User: How does an antibody grip a site where nonpolar side chains, which favor burial, sit among charged ones that need water or a polar partner? The target is a transcriptional repressor from Erysipelothrix, possibly one domain of it, and the binder is an Fv, numbered sequentially along each chain.

Target: MDIKTELNHHGIKSTRQREAILTILKDSDTPITINQIRESLDAVGEYMDLSTIYRVLDVFEQKNIITKTVPLEPSQSVYDYKRHIHKHHLICTQCGTITIIEGCPLGDYEGKVARDSGYIIDRHQLELYGLCPKCQKSA

Starting Fv: VH: QITLKESGPTLVKPTQTLTLTCTFSGFSLDGPLVAESWIRQPPGKALEWLASIGWGGNENNNPSLKSRLTVTKDTSKNQVVLTMTNMDPVDTATYYCARRKVGKSLSPSFDVWGQGTLVTVSS VL: DIQMTQSPSSLSTSVGDRVTITCRASQGISYILAWYQQKPGKAPKLLIYAASRLASGVASRFSGSGSGTDFTFTISSLQPEDVATYFCQQHINGRSTFGQGTKLEIK

Structure prediction before any mutation:
Amino acid sequence: MDIKTELNHHGIKSTRQREAILTILKDSDTPITINQIRESLDAVGEYMDLSTIYRVLDVFEQKNIITKTVPLEPSQSVYDYKRHIHKHHLICTQCGTITIIEGCPLGDYEGKVARDSGYIIDRHQLELYGLCPKCQKSA
Amino acid sequence: QITLKESGPTLVKPTQTLTLTCTFSGFSLDGPLVAESWIRQPPGKALEWLASIGWGGNENNNPSLKSRLTVTKDTSKNQVVLTMTNMDPVDTATYYCARRKVGKSLSPSFDVWGQGTLVTVSS
Amino acid sequence: DIQMTQSPSSLSTSVGDRVTITCRASQGISYILAWYQQKPGKAPKLLIYAASRLASGVASRFSGSGSGTDFTFTISSLQPEDVATYFCQQHINGRSTFGQGTKLEIK
């Protein structure tokens, strides 16, 4: 989904500033600080003052696009894009080997439950247990 | 495949203006987190960053050379142009264009370079 | 202005040896440091970014470490094709500065 379409899906009017900040958050593989966002913008000639960056991040947090965390000891909040890629574990009950299942095994089932119940569903937890191919051969 | 190529004169007289063109393909300056940059290297010496121009069309120039540098872009031609005024023999160098990209962990780098063009400044 | 100082300025070692090059920043640059390889007559090639991340298509014998002001570039086992000059580079506050380079030779 492109950046402009994603902003519109969350009810946010697309602006150059909002597109740039969302791109930075999506391309980061770790939670990041305001200063890291500003440095990334500076590096590509998209200068933006801190007050503007804070306002954009506030909107993204209010729309549940990002998570803000305030660490215990540093004075800097960190921001992380909420990814839709879920990681679930497939665990061998005999050897304990953990295999990661990428994606969500539920597919559209959560959507169906939300429609039928009227709930807004915010999370789920799923792990699968069984015998791996190696342990099947020894059993 | 991403490519960049420098073009322009190889010999310039002192006081003249140098104009170099970077022609690129395989990426767009209309997208975020990339910029085109100019870097030079005098023979046997260190690399020196000159200027960059990015997504918003804002140029960022090396402060020690700022009064001499102009960078413009033409997205429709996939070109960026460097203009450097009042050339002097000390400006003799190989001039490179390079893509500056903000990669993972938000760390910038020059990930793709042109082959470079040697510009000699002499009478 | 942030100055980058490399050590050593030149180095001559044997094929298979471990090579270590250091880079020191005049002030803290976090992990925002890259390493480049430049062969004679050629443009620089990015090897390492973010102090320790290997660029795409770069051999695993190359590595980097460090943060703050002190950074190290390592070739675990020198190959003949690694004869080149190596540069570090920082990019803080919209500026880029390069180290003076380390010329690596085999002998």

Reply: The Fv has to match both shape and charge across helices and loops, and it starts without a reliably predicted placement. All structures and outcomes here are computed from models of the interface rather than measured. Each mutant is compared with the parent sequence, meaning the best design so far.

User: What does VH G56H do?

Reply: It is predicted to diminish binding. Neither glycine nor histidine at this CDR-H2 position gives a dependable pose, so contacts cannot explain the loss.

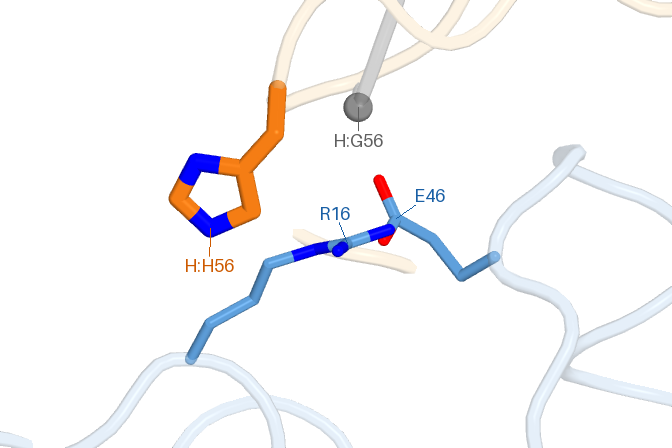
VH G56H near target R16 and E46, with the old residue gray, the new one orange and the target blue. Each close-up shows one of several predicted models, with close polar atoms joined by dashes; some don't hold up in repeat predictions, and the text doesn't count them.

User: And VH W55R?

Reply: This is predicted to boost binding greatly, and the mutant becomes the parent sequence. The Fv now has a defined pose, in which VH R55 of CDR-H2 forms salt bridges with target E19 and E46. It also lies against target R16 and hydrogen-bonds to its backbone. Pairing with the acids, which neutral tryptophan cannot do by charge, probably outweighs the repulsion between the arginines.

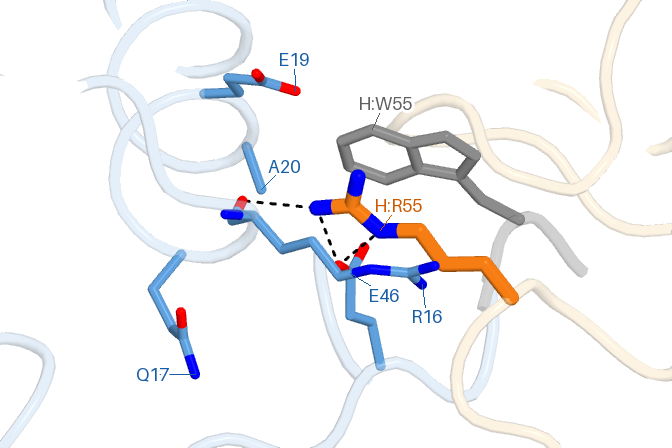
VH W55R with target R16, E19 and E46.

User: What about VH R55Y?

Reply: Tyrosine is predicted to diminish binding sharply, and the pose becomes uncertain. Like tryptophan, it offers a ring and a hydrogen-bond donor but no positive charge for target E19 and E46.

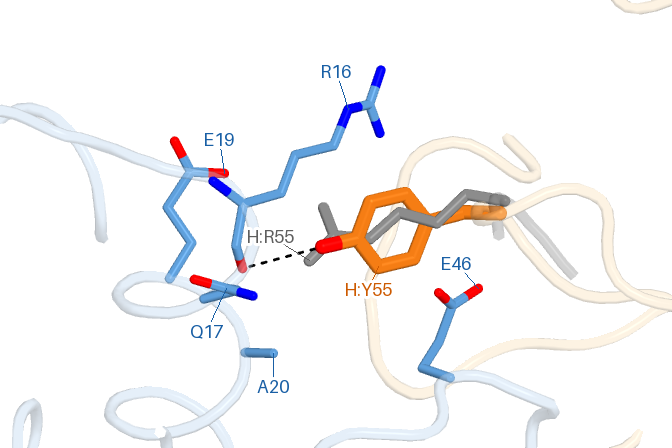
VH R55Y with target R16, E19 and E46.

User: How does VH S105G fare?

Reply: It is predicted to boost binding and is carried forward. In CDR-H3, serine's hydrogen bond to target D29 gives way to a backbone-to-backbone bond with target D27, and VH L106 now rests against D27 too. Glycine's flexibility may let the loop settle closer.

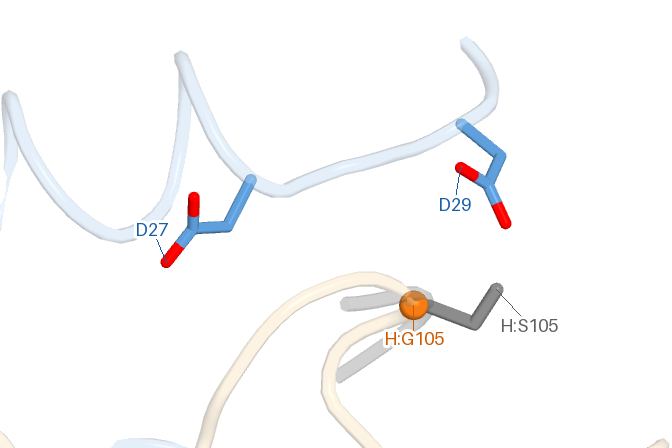
VH S105G beside target D27 and D29.

User: What happens with VH D30H/P108V?

Reply: The pair is predicted to diminish binding severely, leaving no reliable placement. In the parent sequence, VH D30 of CDR-H1 forms a salt bridge with target R16, while VH P108 of CDR-H3 sits against target A43. Losing the negative charge, the rigid ring or both could be responsible.

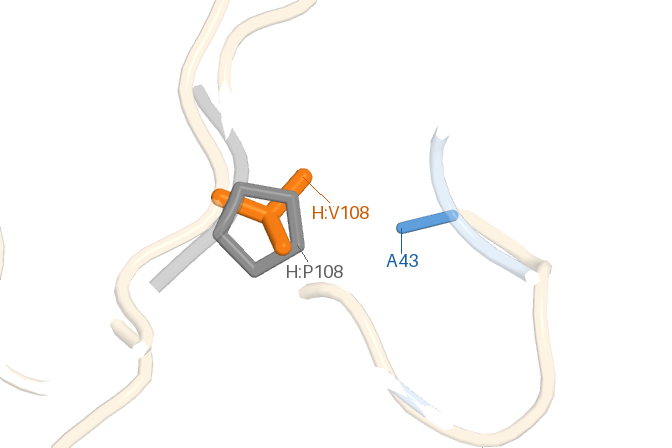
VH P108V near target A43, with the mutant laid onto the parent sequence's pose.

User: And VH G54I?

Reply: Binding is predicted to diminish greatly. This CDR-H2 glycine only grazes target V44, and with isoleucine the Fv has no settled position. A branched side chain may not fit, or may distort the loop next to VH R55.

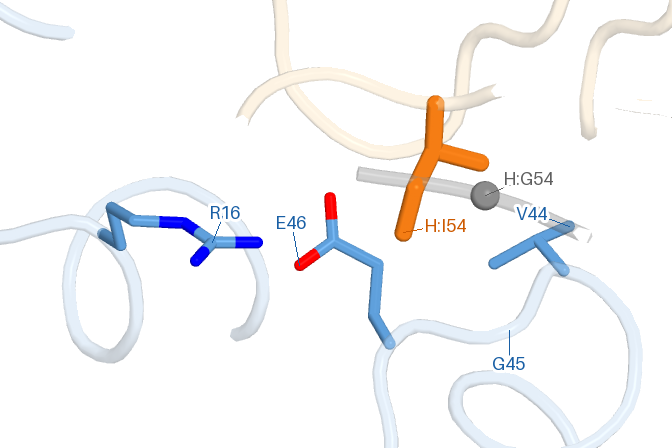
VH G54I with target R16, V44, G45 and E46.

User: What does VH L33I do?

Reply: It is predicted to diminish binding steeply. Both isomers at this CDR-H1 position lie against target T23 and I24, so the contacts do not explain the drop. Branching nearer the backbone may fit that helix less well.

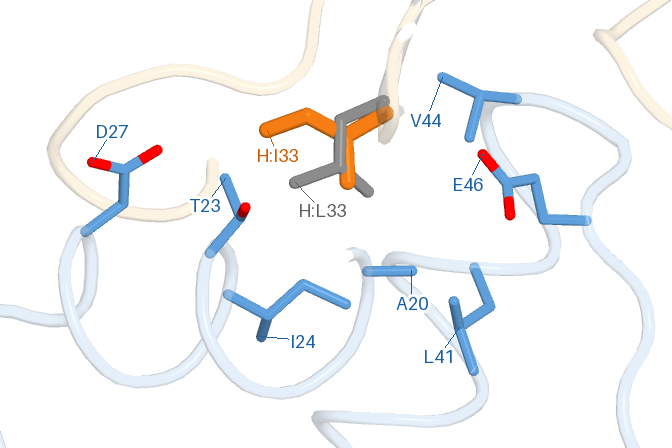
VH L33I among target A20, T23, I24 and V44.

User: What about VH P108I/VL R53Y?

Reply: Together they are predicted to diminish binding greatly, and the pose is unresolved. The changes remove the proline that meets target A43 and the CDR-L2 arginine that forms a salt bridge with target D29. Their separate costs are unknown.

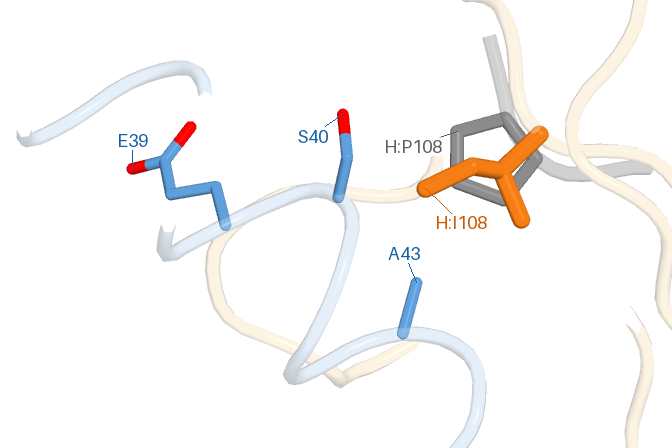
VH P108I near target E39, S40 and A43, with the mutant laid onto the parent sequence's pose.

User: And VH L33N/N58L?

Reply: This combination is predicted to diminish binding drastically, with no trustworthy pose. It puts a polar amide where VH L33 meets target T23 and I24, and a nonpolar group where VH N58 of CDR-H2 brushes target G45 and Y47. Either could be a mismatch.

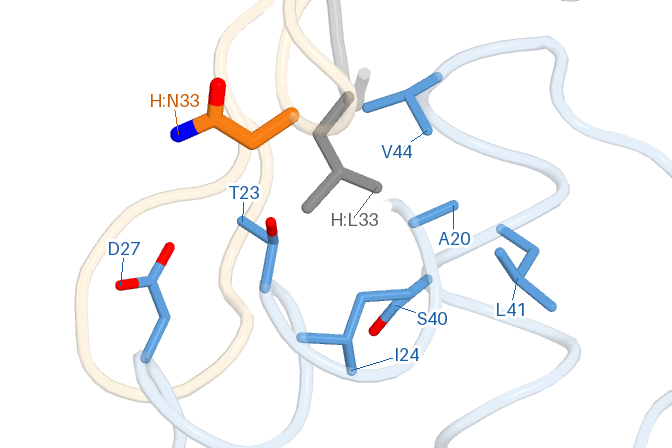
VH L33N among target A20, T23, I24 and S40.

User: What does VH R55Y do now that VH G105 is present?

Reply: Again it is predicted to diminish binding sharply, and the placement is uncertain. The altered CDR-H3 apparently cannot make up for losing the salt bridges to target E19 and E46.

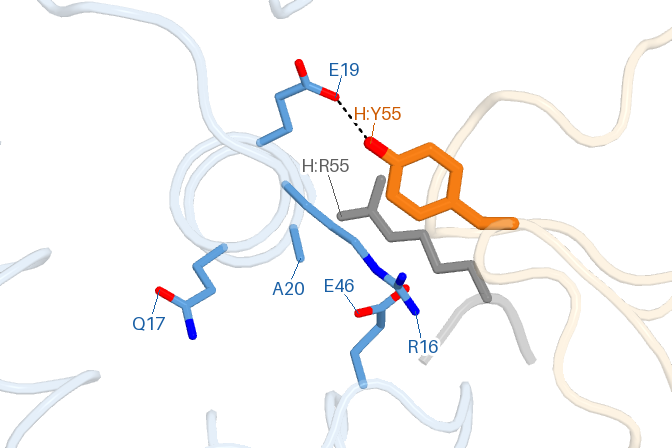
VH R55Y beside target R16, E19 and E46.

User: How does VH N58D fare?

Reply: It is predicted to diminish binding. Aspartate contacts target Y47 more fully than asparagine does, and the VH L33 backbone gains a hydrogen bond to target E46. Those gains do not explain the result, though negative charge near E46 may be costly.

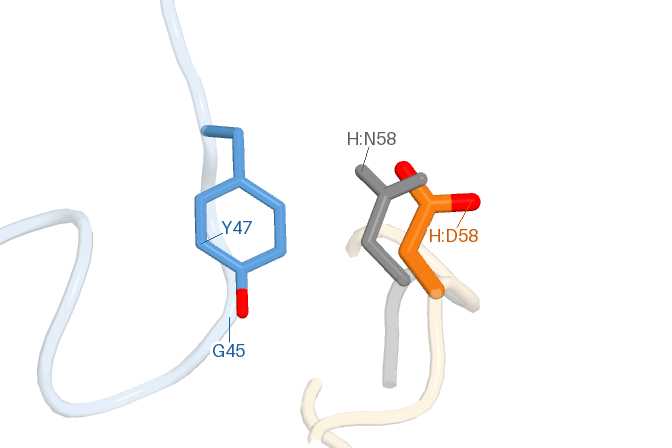
VH N58D near target G45 and Y47.

User: What happens with VH G31A/R100I?

Reply: The pair is predicted to boost binding, and both changes join the parent sequence. VH A31 in CDR-H1 lightly touches target E46, where glycine has no lasting contact. In CDR-H3, arginine's hydrogen bond to the target A43 backbone is exchanged for isoleucine's glancing contact with target V44.

New hydrogen bonds also link the VH L33 backbone to target E46, VH N58 to the target G45 backbone, and VH N60 to target Y47. The loops may seat better overall, but neither change can be credited alone.

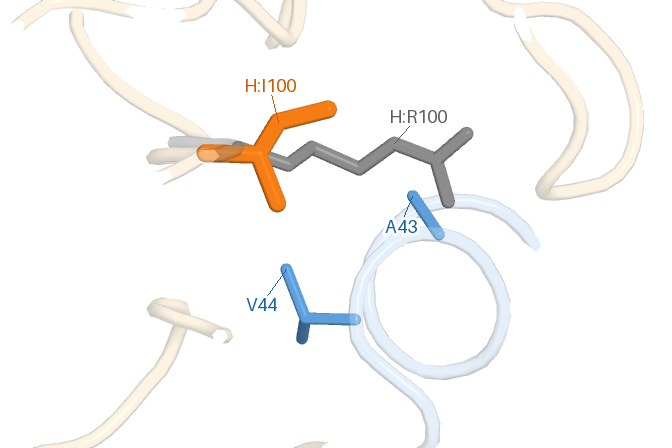
VH R100I near target A43 and V44.

User: And VH A31K?

Reply: Predicted binding is about the same, so alanine stays. Lysine likewise only skims target E46, while VH D30 loses its salt bridge with target R16. That suggests the bridge is not essential.

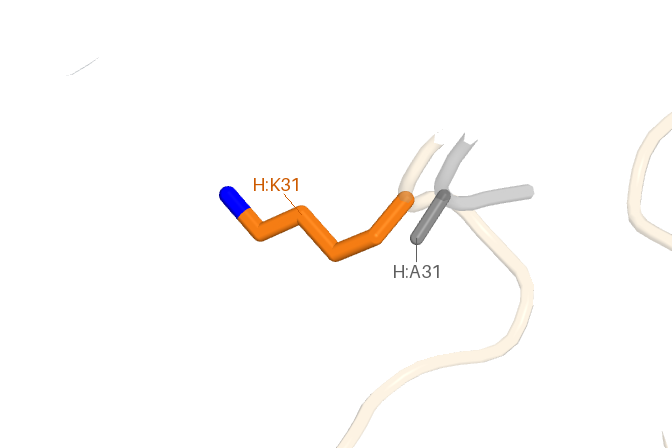
VH A31K, with no target residue close enough to be drawn.

User: What about VH L33Y?

Reply: This change is predicted to diminish binding greatly. Leucine now nestles among target A20, T23, I24 and S40. Tyrosine keeps T23 and I24 and reaches target D27, but loses A20, S40 and the backbone hydrogen bond to target E46. The ring is probably too bulky to sit the same way.

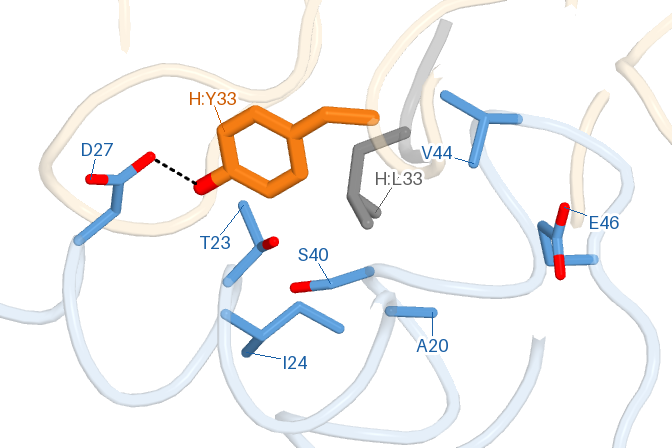
VH L33Y among target A20, T23, I24, D27 and S40.

User: What does VH A35V do?

Reply: It is predicted to diminish binding. This CDR-H1 position still meets target V44, but VH N58 loses its packing against target Y47, and VH N60 its hydrogen bond to that residue. The added bulk may nudge CDR-H2 away.

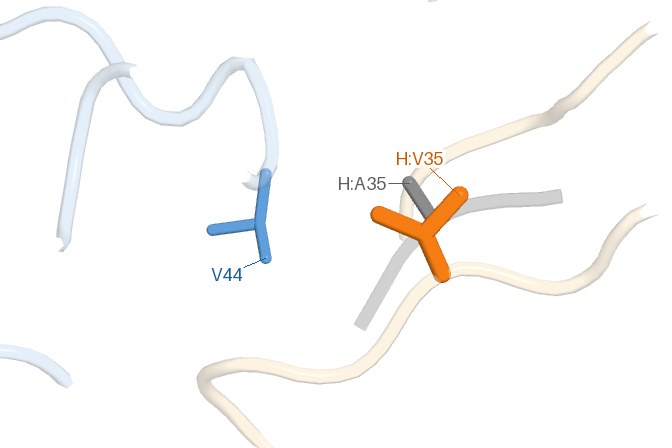
VH A35V beside target V44.

User: And VH D30I/L33N?

Reply: Binding is predicted to diminish. VH I30 has no stable contact to replace the salt bridge with target R16. VH N33 stays against target T23 and I24 and hydrogen-bonds to the A20 backbone, but lacks leucine's contacts with target S40 and E46. Either change could contribute.

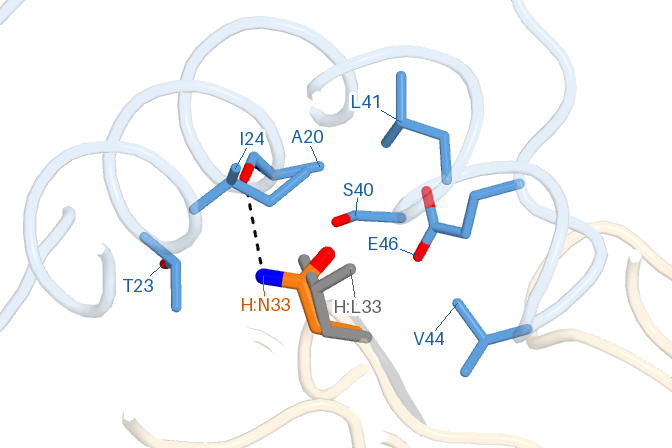
VH L33N among target A20, T23, I24, S40 and E46.

User: Which design comes out best overall?

Reply: The one carrying VH G31A/W55R/R100I/S105G. Together these changes are predicted to boost binding greatly over the start, with moderate confidence in the modelled interface.

Final Fv: VH: QITLKESGPTLVKPTQTLTLTCTFSGFSLDAPLVAESWIRQPPGKALEWLASIGRGGNENNNPSLKSRLTVTKDTSKNQVVLTMTNMDPVDTATYYCARIKVGKGLSPSFDVWGQGTLVTVSS VL: DIQMTQSPSSLSTSVGDRVTITCRASQGISYILAWYQQKPGKAPKLLIYAASRLASGVASRFSGSGSGTDFTFTISSLQPEDVATYFCQQHINGRSTFGQGTKLEIK

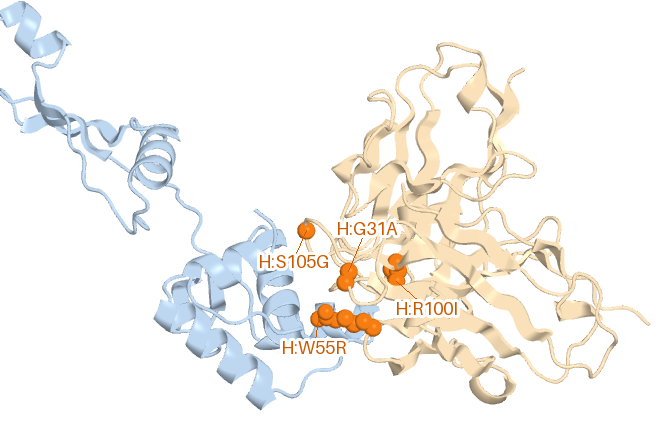
The whole final complex, with the target pale blue, the binder pale orange and side chains that differ from the start as orange spheres.

User: So what does this target want from a binder?

Reply: The predictions most clearly favor arginine at VH 55 for target E19 and E46, and leucine at VH 33 against target A20, T23, I24 and S40. They also prefer small residues at several positions: VH G54, VH A35 against target V44, and VH G105 at target D27, beside the nonpolar contacts of VH L106.

Around these, the neutral amides of VH N58 and N60 engage the target's G45 to Y47 loop, in a design where VH A31 and I100 are favored as a pair. VH P108 and VL H91 meet target A43, while VH D30 and VL R53 pair with target R16 and D29 respectively, though no mutant isolates their contributions.

The predictions argue against aromatic rings at VH 55, isoleucine or tyrosine at VH 33, added bulk at VH 35 or 54, and negative charge at VH 58.